User: Which surface does this minibinder cover on its target, a molybdenum cofactor synthesis domain-containing protein from Hyphomicrobiales?

Target: MTERPTTAAVILIGDEVLSGHTKDQNLGVIADMLTEVGVHLREVRIVPDECSEIVDAVNALRTRYTYVLTTGGIGPTHDDVTADSIASAFGVGIDVDPRARAMLLERLEPGKLNAARLRMARIPFGADLIVSPMAKAPGFRMKNVFVMAGVPAIMMAMLEEVRPLLGKRRATGA

Starting binder: MSERDVRLEVERTPAGWLVATAEFDGETYRFIVAPSESEEADVELMRELFEIVLEAPRREERR

In silico complex, binder last:
Amino acid sequence: MTERPTTAAVILIGDEVLSGHTKDQNLGVIADMLTEVGVHLREVRIVPDECSEIVDAVNALRTRYTYVLTTGGIGPTHDDVTADSIASAFGVGIDVDPRARAMLLERLEPGKLNAARLRMARIPFGADLIVSPMAKAPGFRMKNVFVMAGVPAIMMAMLEEVRPLLGKRRATGA
Amino acid sequence: MSERDVRLEVERTPAGWLVATAEFDGETYRFIVAPSESEEADVELMRELFEIVLEAPRREERR
Repeated sequence: MTERPTTAAVILIGDEVLSGHTKDQNLGVIADMLTEVGVHLREVRIVPDECSEIVDAVNALRTRYTYVLTTGGIGPTHDDVTADSIASAFGVGIDVDPRARAMLLERLEPGKLNAARLRMARIPFGADLIVSPMAKAPGFRMKNVFVMAGVPAIMMAMLEEVRPLLGKRRATGA
Repeated sequence: MSERDVRLEVERTPAGWLVATAEFDGETYRFIVAPSESEEADVELMRELFEIVLEAPRREERR
């Protein structure tokens, strides 16, 4: 008799979403996928590209819900602080991940890997990669936190890789 | 068989964050929006979250 619903939270990361001039296109797609797999979306936060705010949100949500999905902040710029924030939230280190670096080398044109783009290969220690054929850089999973890109097409591709990792089938008589 | 009204309780923290909760079918839903340059934009974002998570899915449950 321990039928507990499978729940999730979504964190939309980025000053662009907060500005009110950029309409978010990611939440609806994520919400639809969660519904399709039987996961109950119970909380959504919109937070800025600031490490402390991301850490606070991740730590609050990862202990409250079955899954946490984040979008944004894993691009190549100095404002992309999500990977560092996840490492901080979990108290682990972060560095260039050899498999993420190899992915960038395979998918970028020769000579296009630079320091800015290498930032996208910095992955918290202990994380699994979310590798999509449509993306040049990976997302990643740290325990129950799934970190995806914010660009809608890329996010959607990563979300398809996340889908089989979520979902409980409780259609039997529940 | 009344239509289910969802009440969204919205508060602003001392730091300016919008925090909303809604109760529906015994479940609690939360929506949190960091402060931005415009309080009205924050409210519009809050309404969009509410629509996506609660209102739109409930309309799809009709026969």

Model: It covers an exposed strand edge and the neighboring helices. The binder's third strand forms backbone hydrogen bonds with target R42, V44 and I46, while its helix lies against target L18, L27, L41, V44 and I46. All structures and outcomes here are computed predictions, with no binding measured.

User: Tag the design with Y29L, R30F and I32L as better, worse or a tie.

Model: Far worse than the start, by prediction. Originally, binder Y29 rests against target R42, while R30 and I32 pair with the target strand. The variant has no reliable pose, so its contacts cannot tell us which mutation is responsible.

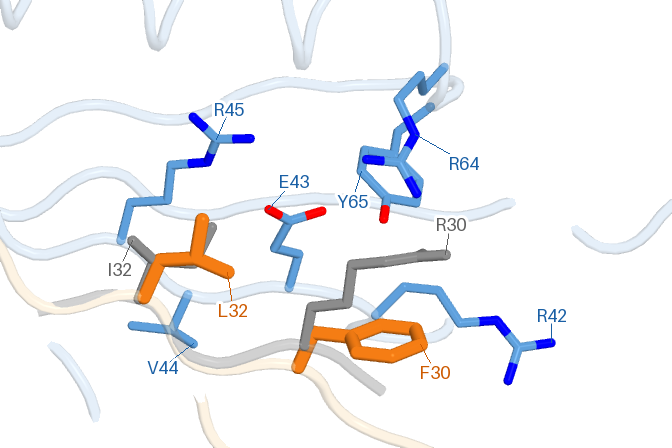
R30F and I32L near target R42 to R45, with old side chains gray, new ones orange and target residues blue. Throughout, dashed lines are the polar contacts of just the one model drawn; some don't hold up in repeat predictions, and the text doesn't count them.

User: Tell me what E60L does to affinity.

Model: Predicted affinity stays about level. Binder E60, in the tail, has no lasting contact, whereas leucine reaches target T35 and E36. These peripheral contacts apparently add little, and the starting design stays.

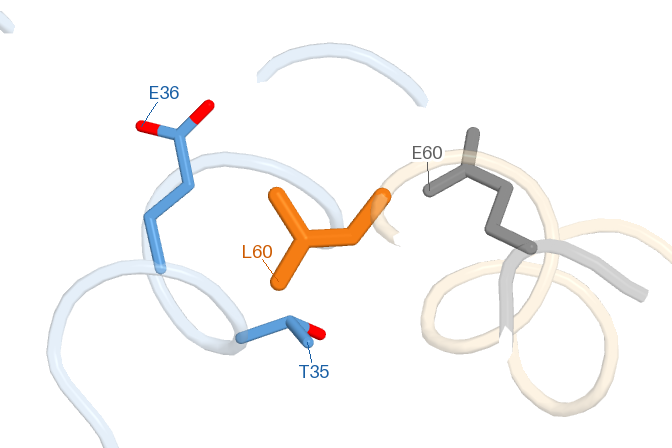
E60L by target T35 and E36, with the old binder laid onto the new pose.

User: What does I32R do?

Model: It lowers predicted affinity. Binder position 32 keeps its backbone hydrogen bonds to target V44 and I46 and still lies against R45. That now puts two positive charges together, and their repulsion may explain the loss.

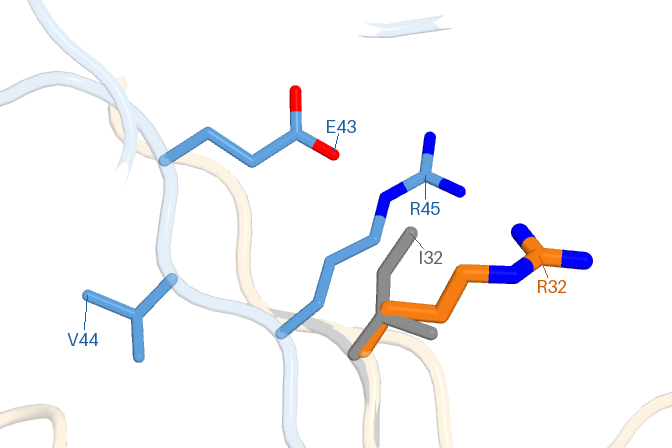
I32R beside target E43, V44 and R45.

User: Would a design with R30L, I32W and V33L bind less well than the best design so far?

Model: Yes, far less well in the prediction. The strand pairing persists, binder L30 removes a positive charge near target R64, W32 adds a hydrogen bond to target E43, and L33 meets target I46 as valine does. These contacts don't explain the drop.

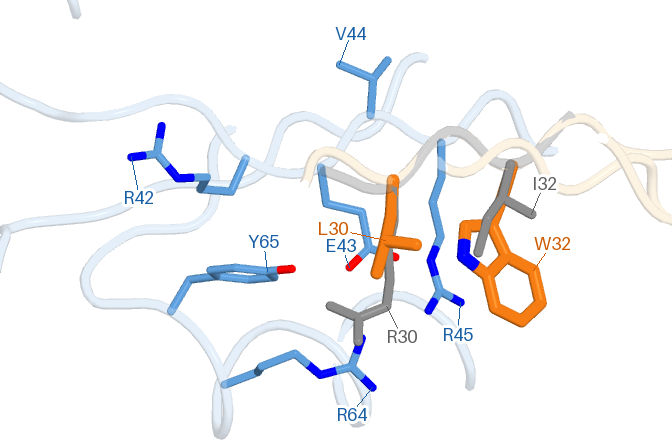
R30L and I32W with target R42 to R45, R64 and Y65.

User: Could W17D boost binding?

Model: No, predicted binding falls. Binder W17, on the second strand, lays its broad ring against target V47 and E53. Aspartate holds no lasting contact, so the lost packing is a plausible cause.

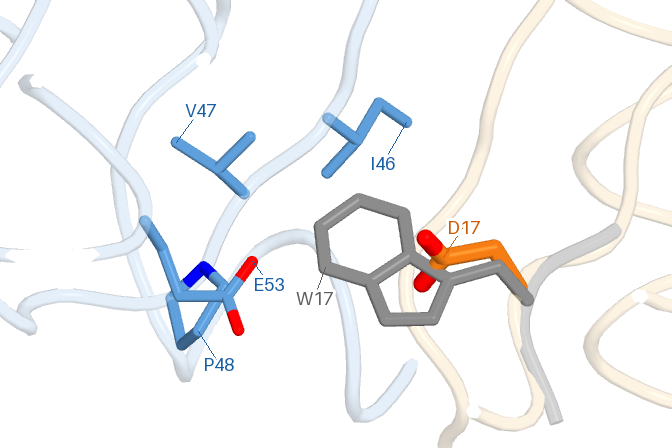
W17D near target V47 and E53.

User: Does binding survive V53M intact?

Model: No, it is predicted to weaken. V53, on the binder helix, touches target L41, and methionine extends to R42 and V44 as well. Meanwhile binder L49 trades target V44 for L27, suggesting that the longer side chain disturbs its neighbor's fit.

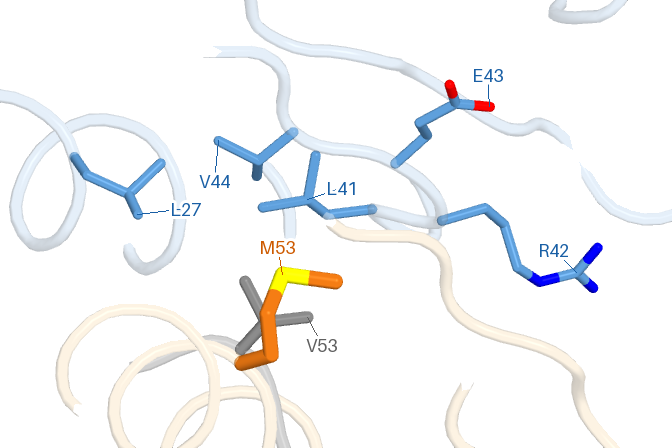
V53M with target L27 and L41 to V44.

User: Is Y29M better, worse or a tie?

Model: Far worse, as modelled. Tyrosine lies against target R42, whereas methionine meets target L41 instead. Binder E27 also loses its packing against R42, and binder L49 leaves target V44. An aromatic ring suits arginine's flat charged group and may hold this end in place.

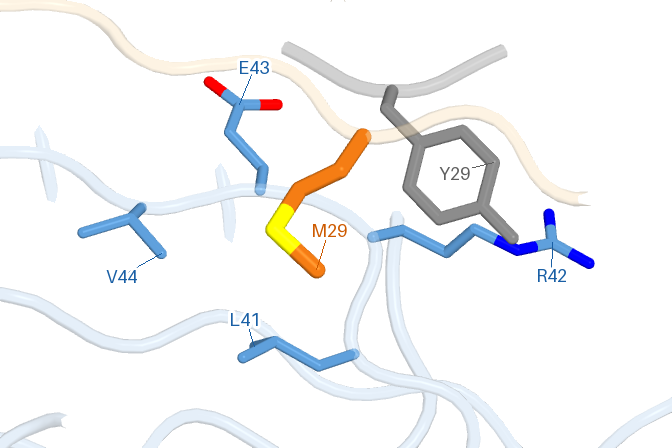
Y29M beside target L41 to V44.

User: Tell me what F31W, L49Y and V53S do together.

Model: They sharply lower predicted affinity. Beforehand, binder F31 grazes target V44, L49 sits against target V44 and I46, and V53 meets target L41. Larger rings and a polar serine may suit this hydrophobic patch poorly, but no dependable pose emerges to show it.

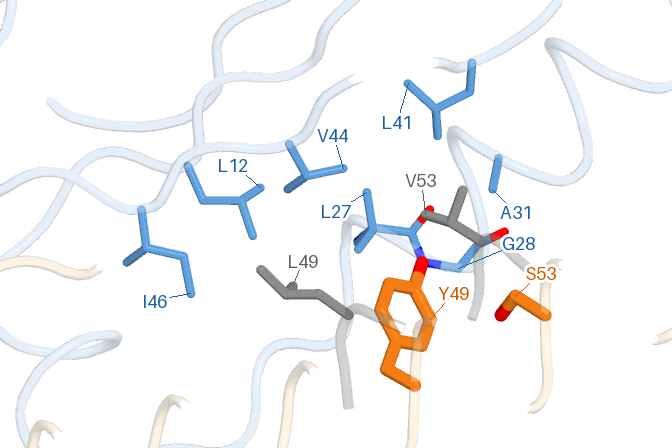
L49Y and V53S near target L41, V44 and I46, with the variant laid onto the earlier pose.

User: What do E27H, F31Y and L49R do to affinity?

Model: They are predicted to reduce it greatly, and the binder cannot be placed with confidence. Histidine replaces the glutamate that forms a salt bridge with target R42, while tyrosine and arginine bring polar groups to positions facing target V44. Any of these could contribute.

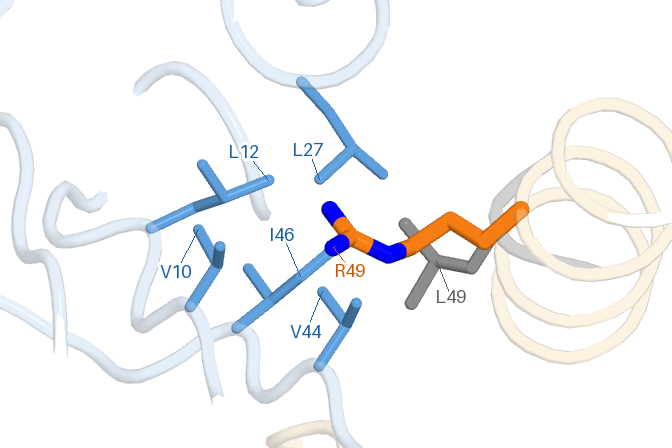
L49R near target L27, V44 and I46, with the variant laid onto the earlier pose.

User: Would Y29I bind less well than the best design so far?

Model: Yes, much less well, by prediction. Isoleucine only brushes target L41, R42 and E43. As with methionine, packing is lost between binder E27 and target R42, and between binder L49 and target V44. Hydrophobicity alone seems unable to replace the tyrosine.

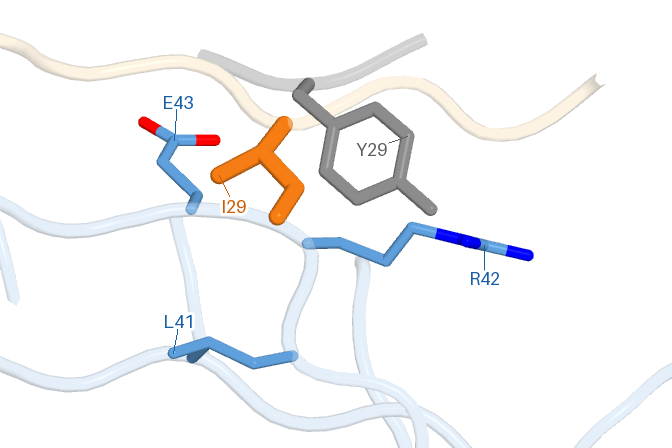
Y29I beside target L41, R42 and E43.

User: Could E3D, S36T and E37P boost binding?

Model: Yes, predicted binding improves, making this the best design so far. Binder position 3 stays out of steady contact, T36 meets target L18 as serine does, and P37 lightly touches target L18 and S19, where glutamate has no lasting contact. Proline might stiffen the loop, though no mutation can be credited separately. All three carry forward.

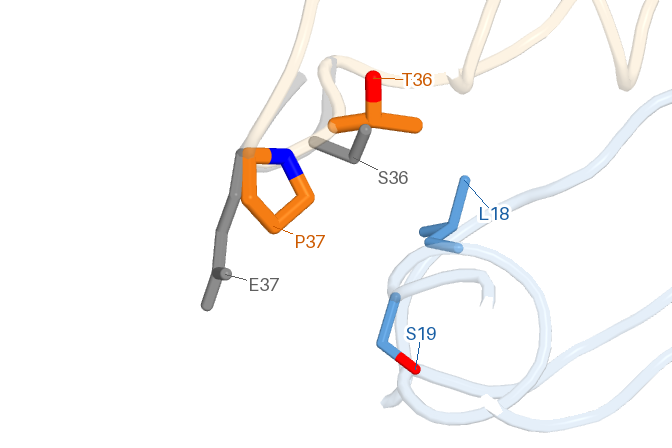
S36T and E37P by target L18 and S19.

User: Does binding survive adding A41L?

Model: Yes, and it is predicted to improve. Alanine on the binder helix makes no steady contact, but leucine reaches target S19 and G20, probably filling open space beside those small residues. A41L joins the best design so far.

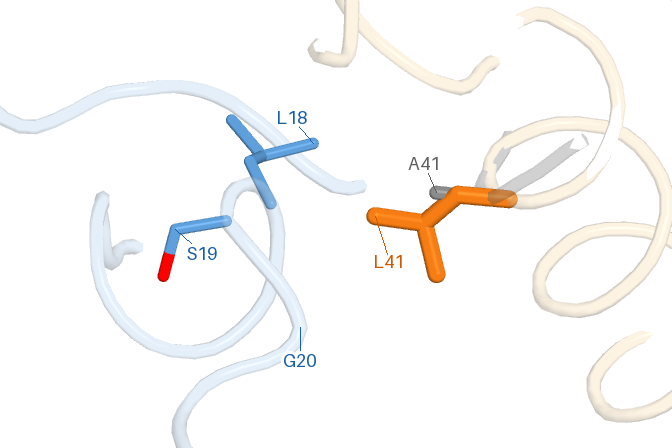
A41L beside target L18, S19 and G20.

User: How would you tag R30D, T36R and I52T?

Model: Predicted far worse than the A41L design, with no trustworthy pose. Binder R30 lies against target E43, which aspartate might repel. T36 and I52 meet the hydrophobic target L18 and L27, which may disfavor more polar partners. These effects cannot be separated.

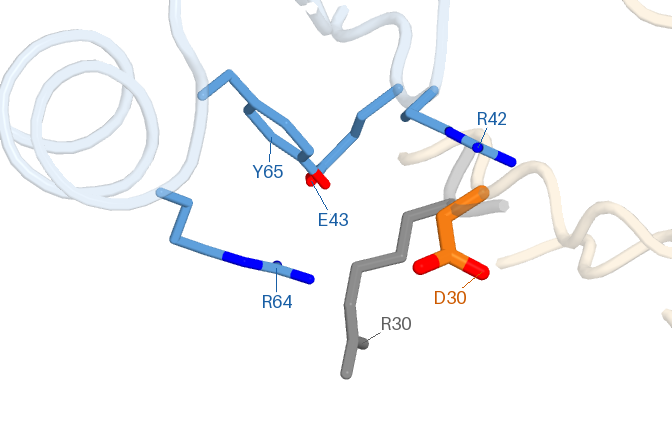
R30D among target R42, E43, R64 and Y65.

User: Tell me what I32M, P35R and L49R do.

Model: They cut predicted affinity sharply, leaving the pose uncertain. Binder I32 normally meets target R45, P35 skims target L18, and L49 covers target V44 and I46. Burying a charge at 49 could be costly, but L49R has only appeared alongside other mutations.

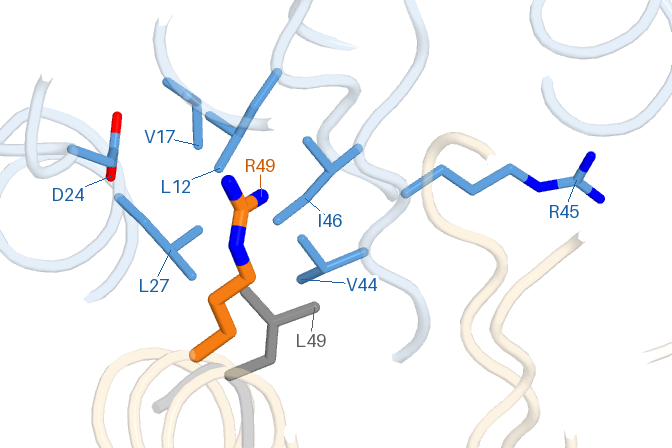
L49R near target L27, V44 and I46, with the variant overlaid on the earlier pose.

User: What does A34V do to affinity?

Model: It lowers it greatly in the prediction. In the binder loop, A34 touches target L18 and hydrogen-bonds to the backbone of target I46. Valine keeps both and adds target V47 and P48. Its branched side chain may crowd the spot where the strand pairing ends.

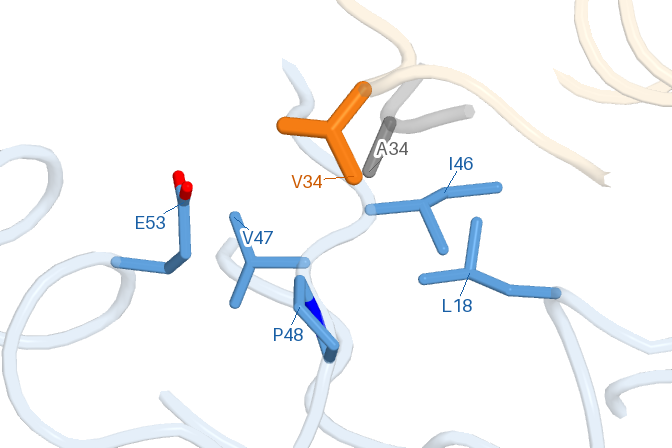
A34V among target L18, I46, V47 and P48.

User: Would W17S, I32R and E55R together bind less well than the best design so far?

Model: No, about as well, as predicted. Binder S17 loses the contacts with target V47 and E53, and R32 again sits by the positive target R45. On the binder helix, R55 forms a salt bridge with target D32, where glutamate has no steady contact. That may offset the costs, but it is not isolated, and the background differs from the earlier I32R design. These mutations are not kept.

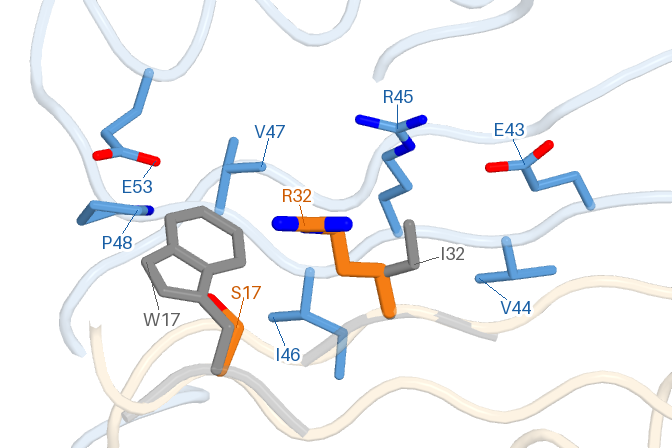
I32R and W17S with target E43 to P48 and E53.

User: Which design is best overall, and what does this target want?

Model: The best carries E3D, S36T, E37P and A41L, and is predicted to bind far better than the start, with a confidently modelled interface.

Final binder: MSDRDVRLEVERTPAGWLVATAEFDGETYRFIVAPTPSEELDVELMRELFEIVLEAPRREERR

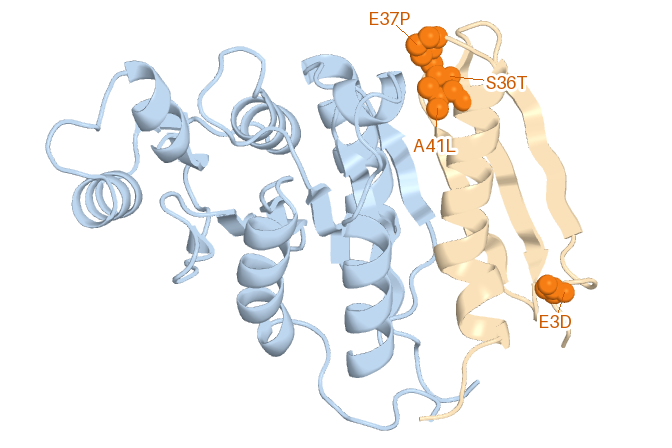
The final complex, with the target pale blue, the binder pale orange and mutated side chains as orange spheres.

The predictions favor a binder strand paired with target R42, V44 and I46 through binder positions 30, 32 and 34. They favor tyrosine at 29 against target R42, uncharged isoleucine at 32, small alanine at 34 and tryptophan over aspartate at 17. On the binder helix, they favor leucine at 41 by target S19 and G20, and compact valine at 53.

The best model also keeps hydrophobic binder L45, L49 and I52 against the target's nonpolar patch, T36 and P37 by target L18 and S19, and salt bridges from binder E27 and E48 to target R42 and K23, though none is tested alone.

The predictions argue against aliphatic replacements at 29, extra bulk at 34 or 53 and, less firmly, positive charge at 32 or 49. Added contacts alone do not ensure better predicted binding.